Side-chain swaps in a nanobody against a DUF4440 domain-containing protein

The target was a DUF4440 domain-containing protein from Sphingomonadales.

Target sequence: MDAALAGFTEAMDRCWLEQRFGDLAAYLAEDVVMVAPGGSQRISGLDAAIESYRAFMRRSEIRAFRAFDHIVTERGPAAVIEYGWHMAWADGDGEHEANGREILALARRDAGWRVIWRMQLTA

Starting nanobody, numbered sequentially along the chain: EVQLVESGGGLVQAGGSLGLSCSASGLILSDSDNGWYRQAPGKQREFVARIPNFFPQSYADTVKGRFTISRDNAKNTVYLQMNSLKPEDTAVYYCSSRTDSDTKYWGQGTLVTVSS

The two are predicted to dock like this:
């Protein structure tokens, strides 16, 4: 397994958790696609993806975030990372928590691995 | 002109189920933070559920495990599935959408009555 894939999601999540949204460009492809559970919603492009993180964090105060059970599958210039997560947060409507899983498809690019496709799964 | 139109309200016996829909026009729901709120007679409007863009759904403690929010972006519609209904769930249910500019839109509401 390429060592750059170890800790990839942790480094990416630190960017938005610490509100360094521009740094997500080191992890997300310019043409990234993000897909919601059920496949009914998708957005394309780095700017839209970054804005989705920025918009959530503008309205939310993170209490806890944990990612776990990472499964990495590497096939030449492609990789898939699956992982589970838990998040607790507060907003104008109170305190919340949720669990879920994500699937990231990655491609090797000149400057390193980039997420080209992200899918959220319901818990 | 932005319109949010709720449907699916009605009378249902305690323990029953009801599905609400909220159709949007003049607004793309996938670009916004969508939610359901409710107001019982003599009470303030209270949060029920929210589904933000590409982040986790959230629920009021009083409905967790019984209610499910979902969104179908192809139909530009937000849903609220309500199971195991109780008389205290009786209220007018409102769909909401909050845009990136923090403008919040409300539907006209749909009445849900849960009889004991």
């Amino acid at each position: 397994m390429d060592a750059a894939l170890a800790g990839f999601t942790e480094a990416m999540d630190r960017c938005w958790l610490e509100q360094r949204f521009g740094d997500l460009a080191a992890y997300l492809a310019e043409d990234v696609v993000m897909v919601a559970p059920g496949g009914s919603q998708r957005i394309s492009g780095l700017d839209a993806a970054i804005e989705s993180y920025r918009a959530f964090m503008r309205r939310s105060e993170i209490r806890a975030f944990r990612a776990f059970d990472h499964i990495v599958t590497e096939r030449g210039p492609a990789a898939v990372i699956e992982y589970g997560w838990h998040m607790a947060w507060a907003d104008g409507d109170g305190e919340h928590e949720a669990n879920g899983r994500e699937i990231l498809a990655l491609a090797r690019r000149d400057a390193g691995w980039r997420v080209i496709w992200r899918m959220q799964l319901t818990a | 002109e932005v319109q949010l139109v709720e449907s699916g309200g009605g009378l249902v016996q305690a323990g029953g189920s009801l599905g609400l829909s909220c159709s949007a026009s003049g607004l793309i729901l996938s670009d916004s933070d969508n939610g359901w709120y409710r107001q019982a007679p003599g009470k303030q409007r209270e949060f029920v559920a929210r589904i933000p863009n590409f982040f986790p759904q959230s629920y009021a403690d009083t409905v967790k495990g019984r209610f499910t929010i979902s969104r179908d972006n192809a139909k530009n519609t937000v849903y609220l599935q309500m199971n195991s209904l109780k008389p205290e769930d009786t209220a007018v249910y409102y769909c909401s959408s909050r845009t990136d500019s923090d403008t919040k839109y409300w539907g006209q509401g749909t009445l849900v009555t849960v009889s004991s």

All structures and effects on binding described here were predicted by computer, and none was measured.

Trial 1. Q57S shortened a CDR2 residue that only brushed the target's Trp89 and Ala98. With this swap, the binder was expected to bind more tightly, and the variant became the parent, the best design so far. Ser57 still grazed Trp89. Elsewhere, binder Asn53 settled against target Ser52, and binder Arg71 replaced Asn73 in packing against target Gln41. The smaller side chain may have let the loop seat better.

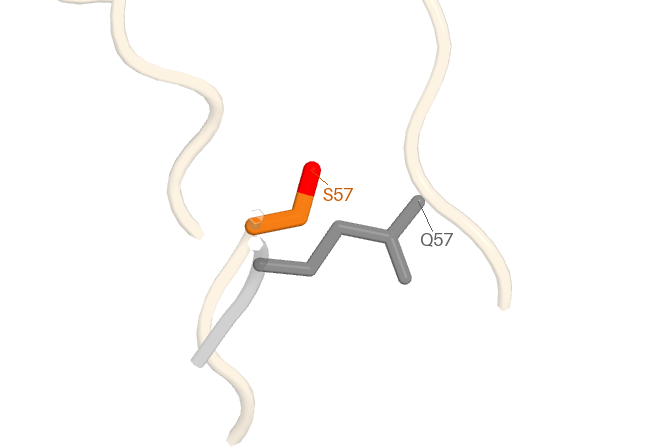
Q57S, with the old side chain gray and the new one orange; target residues, blue in the close-ups, are too distant to appear here. These views use one predicted model apiece and draw its polar contacts as dashes; the discussion ignores those that don't recur across predictions.

Trial 2. I51Y put an aromatic ring at a CDR2 position that scarcely reached the target's Gln41. The variant's predicted affinity decreased relative to the parent. Tyr51 made no better contact, and the packing that binder Asn53 and Arg71 had just gained disappeared. The added bulk probably disturbed neighbouring residues.

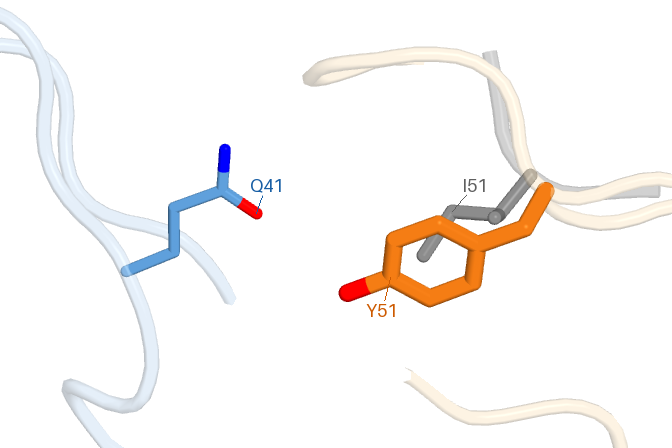
I51Y beside target Gln41.

Trial 3. P56A removed a CDR2 ring that lay against Trp85, Met87, Trp89 and Ala98 on the target's strands. Due to this swap, the modelled interaction was severely undermined. No reliable binding arrangement emerged. Proline offers nonpolar surface and restrains the backbone, and alanine probably fell short on both counts.

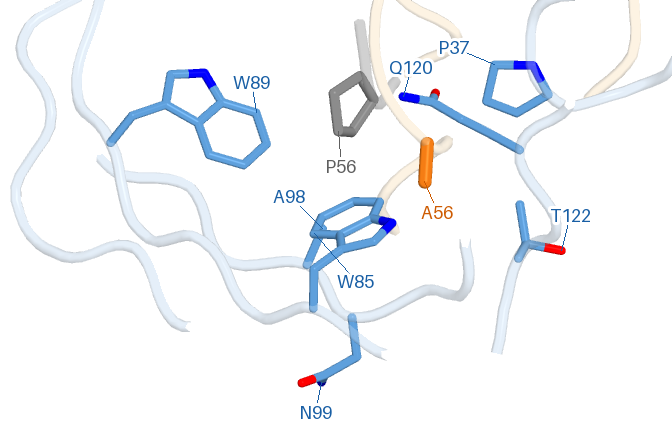
P56A with target residues including Trp85, Trp89 and Ala98.

Trial 4. P56F+D100E enlarged the same proline and lengthened Asp100 in CDR3, which formed a salt bridge with target Arg58 but lay near the like-charged Glu51. Had the pair been adopted, the target would have been held far more weakly, according to the prediction. The binder could not be placed with confidence, and this trial alone could not show which swap was responsible.

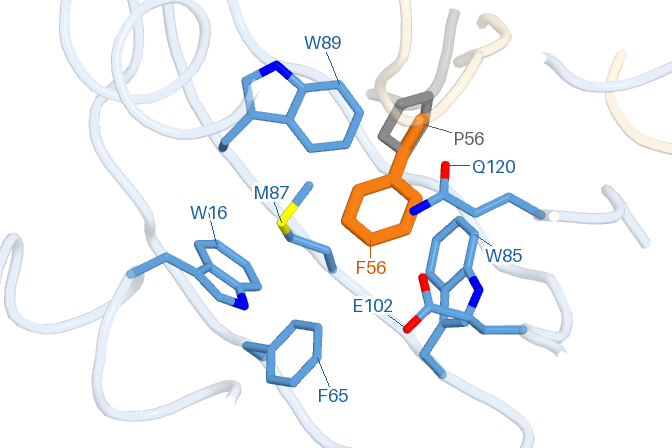
P56F with target residues including Trp85, Met87 and Trp89.

Trial 5. P56F alone again changed the residue facing the target's Trp85, Met87, Trp89 and Ala98. This swap was predicted to worsen binding greatly. The complex was again uncertain, so Phe56 on the binder sufficed to explain the previous loss. With both a smaller and a larger nonpolar residue faring badly, the site seemed to need proline's particular shape or rigidity.

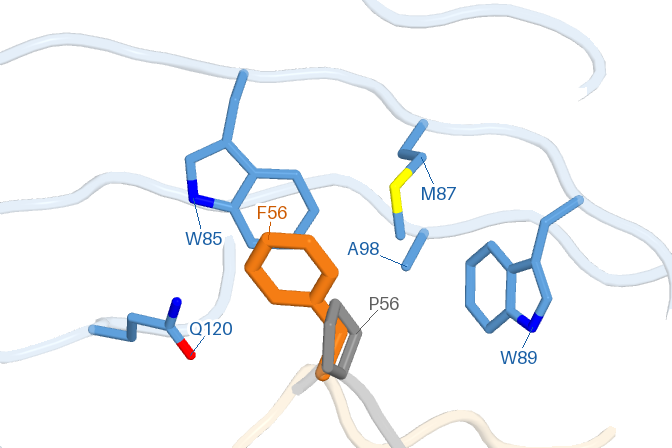
P56F among target Trp85, Met87, Trp89, Ala98 and Gln120.

Trial 6. P52Y replaced another CDR2 proline, which rested on the target's Phe56. With this swap, the binder was expected to bind about as tightly, and the parent was retained. Tyr52 kept that contact and added a hydrogen bond to target Asp91, while binder Arg71 stopped packing on target Gln41. The gain and loss may have cancelled.

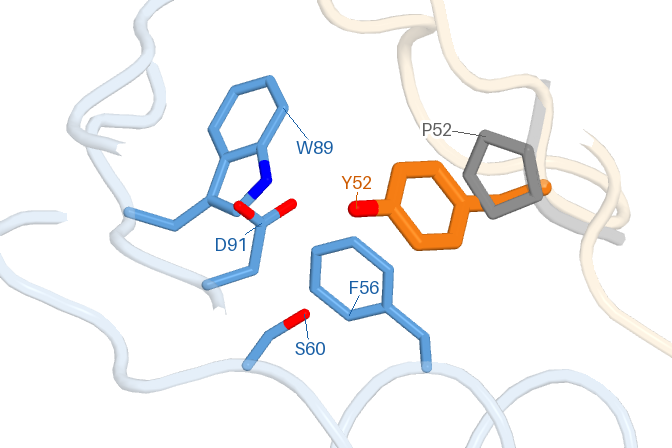
P52Y near target Phe56, Ser60, Trp89 and Asp91.

Trial 7. F55L+D100E changed CDR2's Phe55, which nestled against target Trp16, Tyr53 and Phe56, and the aspartate paired with target Arg58. The variant's computed affinity fell far below the parent's. The binder shifted: Leu55 kept target Phe56 but traded the other two rings for Trp85, Met87 and Trp89, and Glu100 had no salt bridge. Despite new hydrogen bonds elsewhere, framework Tyr37 and Phe47 lost target Asp93. Leucine may have fitted the aromatic cluster poorly, although neither swap was tested alone.

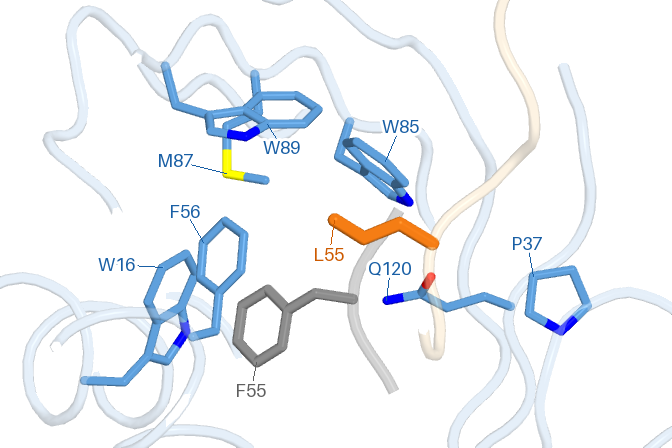
F55L with target residues including Trp16, Phe56, Trp85, Met87 and Trp89.

Trial 8. N53D+F55Y+D100A altered the binder's contacts with target Ser52, the aromatic cluster and Arg58, respectively. Due to these swaps, the predicted interaction was greatly weakened. No dependable complex was obtained. A hydroxyl in a nonpolar pocket, a new charge beside it or the removal of a salt bridge could each have contributed.

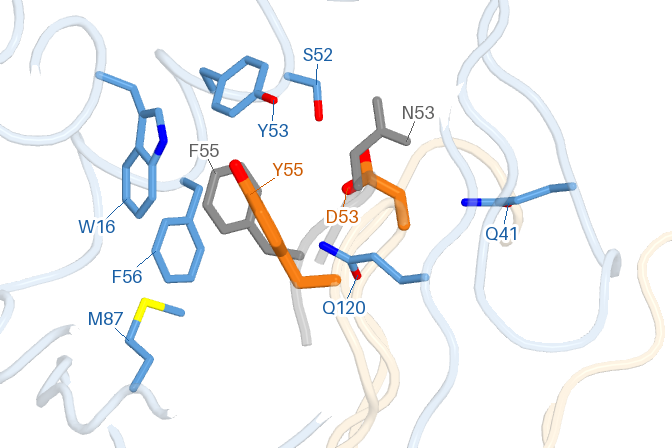
F55Y and N53D with target residues including Trp16, Ser52, Tyr53 and Phe56.

Trial 9. I51T+N53D+F55E made three CDR2 positions more polar; the old residues grazed target Gln41, leaned on Ser52 and packed into the aromatic cluster, respectively. Had these swaps been adopted, the modelled hold on the target would have been much weaker. The binder's position was unresolved. Burying glutamate among aromatic rings is costly, which made F55E a plausible but unproven cause.

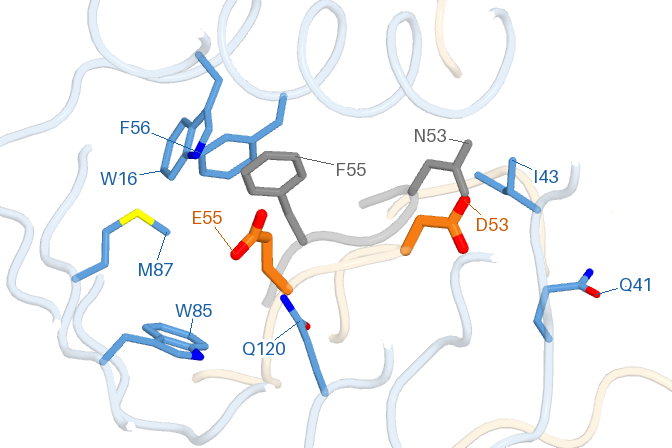
F55E and N53D with target residues including Trp16, Gln41, Ile43 and Phe56.

Trial 10. N53H placed a ring where the binder's asparagine met the target's Ser52. This swap was predicted to worsen binding. His53 only skimmed target Gln41, Ile43 and Ser52, and neighbouring binder Phe54 lost its backbone hydrogen bond to target Gln120. The larger residue may have nudged the loop out of place.

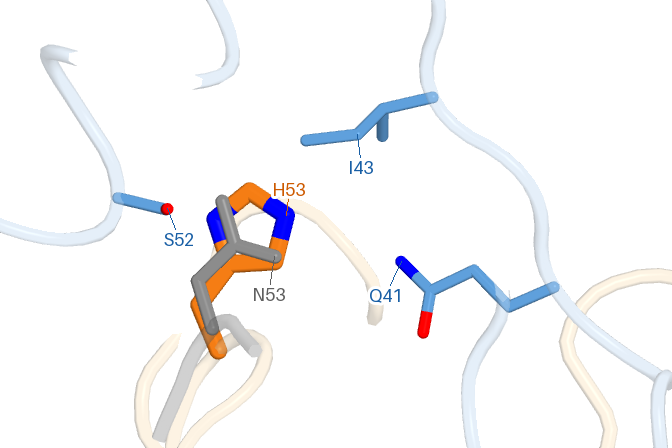
N53H near target Gln41, Ile43 and Ser52.

Trial 11. S57T added a methyl group to the serine that lightly touched target Trp89. With this swap, the binder was expected to bind less tightly. Thr57 also brushed target Ala98, as glutamine had. Binder Asn53 and Arg71 lost their packing, although Ser30 and Asn73 gained contacts with target Gln41. Together with the first trial, this suggested that position 57 suited a small, unbranched side chain.

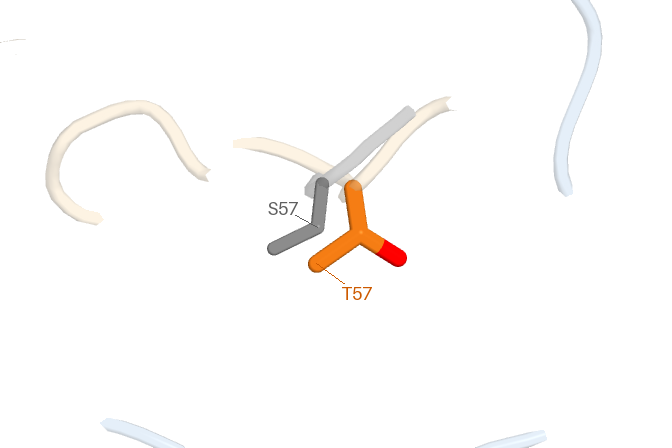
S57T, with no target residue near enough to be drawn.

Trial 12. F55V+P56V put valines in place of the binder residues facing the target's aromatic cluster and the strand patch around Trp85. The variant's predicted affinity dropped sharply relative to the parent. No trustworthy arrangement was found. Valine preserved the nonpolar character, so the loss probably reflected size or backbone shape at one or both positions.

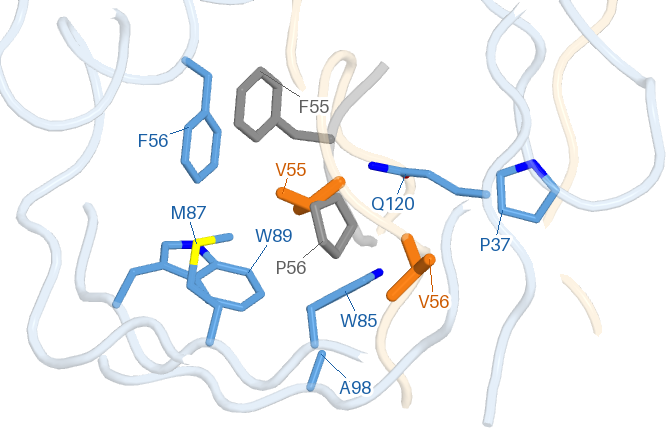
P56V and F55V with target residues including Phe56, Trp85, Met87 and Trp89.

Trial 13. F54M+D102E changed CDR2's Phe54, which lay on target Met34, Val35 and Ile43 with its backbone hydrogen-bonded to Gln120, and CDR3's Asp102, which had no consistent partner. Due to this pair, the modelled interaction was reinforced, and the variant became the parent. Met54 kept those contacts and added target Ala36, Gln41 and Ser52, plus a backbone hydrogen bond to Arg118; binder Asn53 let go of Ser52. Glu102 formed salt bridges with target Arg58 and Arg59. Methionine's flexibility and glutamate's longer reach could both have helped, but their shares were not separated.

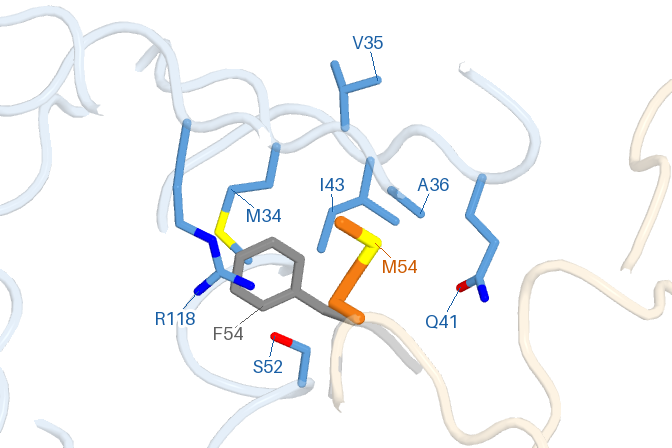
F54M with target residues including Met34, Val35, Ala36, Ile43 and Arg118.

Trial 14. I51L+P56A+S57D changed the CDR2 proline, now resting on target Trp85, Met87 and Ala98, and two residues in faint contact with target Gln41 and Trp89. Had the set been adopted, the target was expected to be held far more weakly. The prediction settled on no convincing complex. P56A alone had done the same in an earlier parent, so it was the likeliest cause.

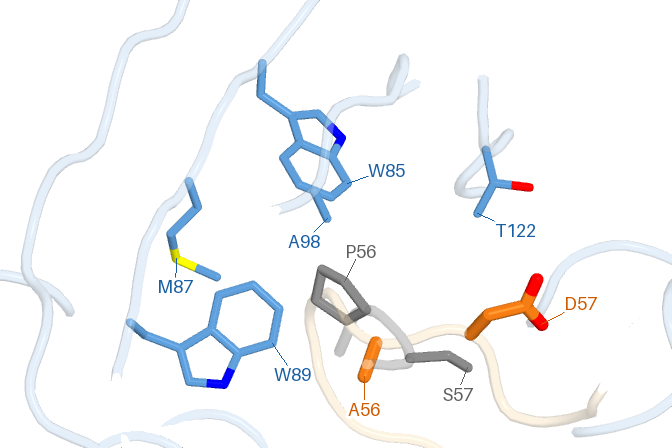
P56A and S57D with target residues including Trp85, Met87, Trp89 and Ala98.

Trial 15. D33S+R98I+D100N removed three binder charges. Asp33 in CDR1 had a salt bridge with target Arg59, Arg98 in CDR3 pressed against that same positive residue, and Asp100 now barely reached target Arg58. The combination was predicted to improve binding and became the parent. Ile98 packed on target Arg59 without repulsion, while Ser33 only grazed it. Asn100 lay against target Glu51 and made a backbone hydrogen bond to Arg58. Framework Arg71 and Asn73 gained hydrogen bonds to target Ser40, and binder Arg50 lost its salt bridge to target Asp91. Relief of like-charge repulsion may have outweighed the lost salt bridges, though no swap could be credited individually.

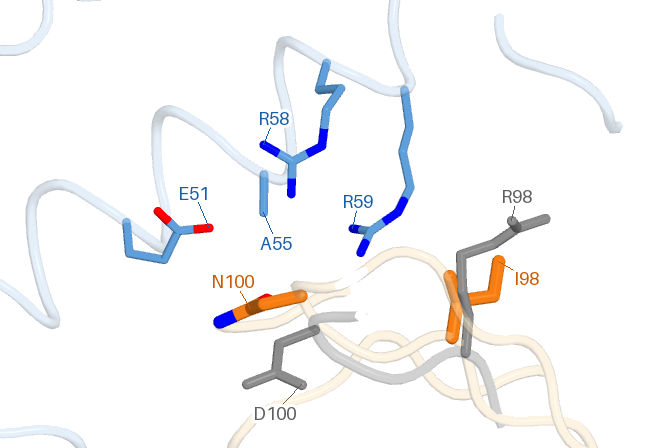
D100N and R98I near target Glu51, Ala55, Arg58 and Arg59.

Trial 16. M54S+S58Y+Y59L changed three CDR2 residues: the methionine lying across the target's Met34 patch, a serine against target Trp89 and His96, and a tyrosine just reaching His96. With these swaps, the binder was expected to bind far less tightly, and the parent stood. Its placement was too uncertain to reveal contacts. Serine may have left the patch uncovered, or tyrosine may have crowded position 58.

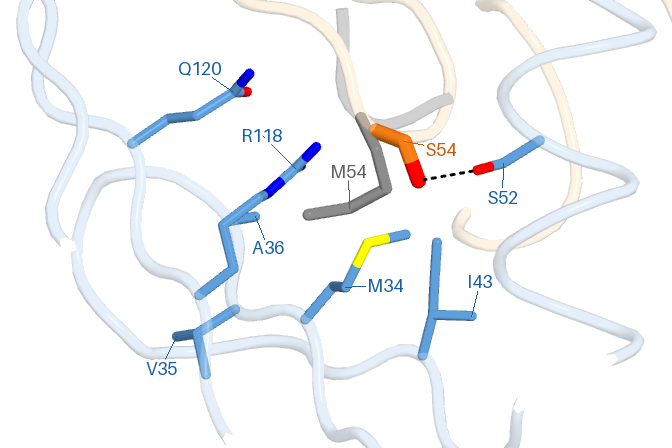
M54S with target residues including Met34, Val35, Ile43 and Ser52.

Trial 17. F55I+S58G+Y59Q replaced the binder's ring in the aromatic cluster and the same two residues near target His96. The variant's computed affinity was far lower than the parent's. No credible complex formed. Losing Phe55 fitted the earlier pattern, but glycine could also have loosened the loop.

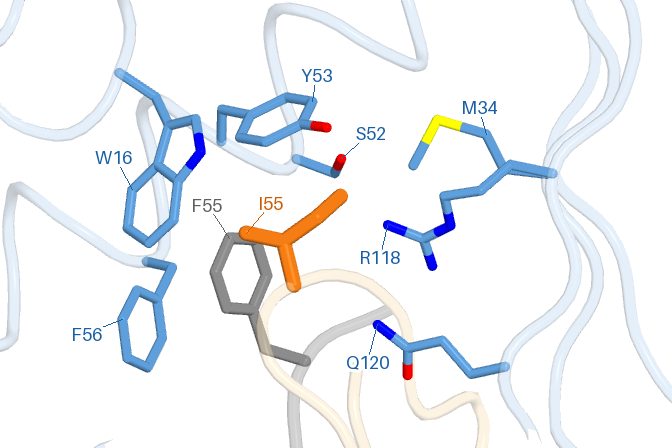
F55I with target residues including Trp16, Tyr53 and Phe56.

The best design came from trial 15 and carried D33S+F54M+Q57S+R98I+D100N+D102E. It was predicted to bind far better than the starting nanobody, with a confidently modelled interface.

Final sequence: EVQLVESGGGLVQAGGSLGLSCSASGLILSDSSNGWYRQAPGKQREFVARIPNMFPSSYADTVKGRFTISRDNAKNTVYLQMNSLKPEDTAVYYCSSITNSETKYWGQGTLVTVSS

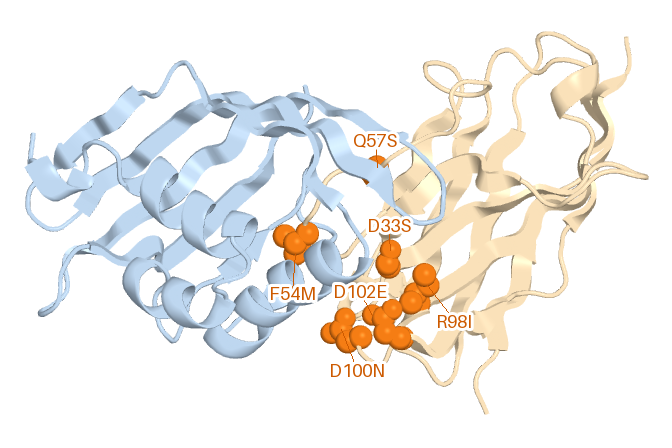
The final complex, with the target pale blue, the binder pale orange and side chains that differ from the start as orange spheres.

The predictions favored a nonpolar CDR2 core: flexible Met54 across the target's Met34, Val35 and Ile43, aromatic Phe55 against its Trp16, Tyr53 and Phe56, and rigid Pro56 on its Trp85, Met87 and Ala98. Every variant that replaced binder Phe55 or Pro56 fared far worse, though only proline was changed in isolation. Around this core, serine was preferred at binder position 57, tyrosine was tolerated at 52, and bulky rings at 51 and 53 were best avoided.

Beside the target's Glu51, Arg58 and Arg59, the favored CDR3 combined nonpolar Ile98, neutral Asn100 and a long acidic Glu102, which suggested pairing the arginines while keeping like charges apart. The favored design also kept binder Tyr37, Phe47 and Arg50 around target Asp93, a small Ser58 against target Trp89 and His96, and polar Arg71 and Asn73 on target Ser40 and Gln41.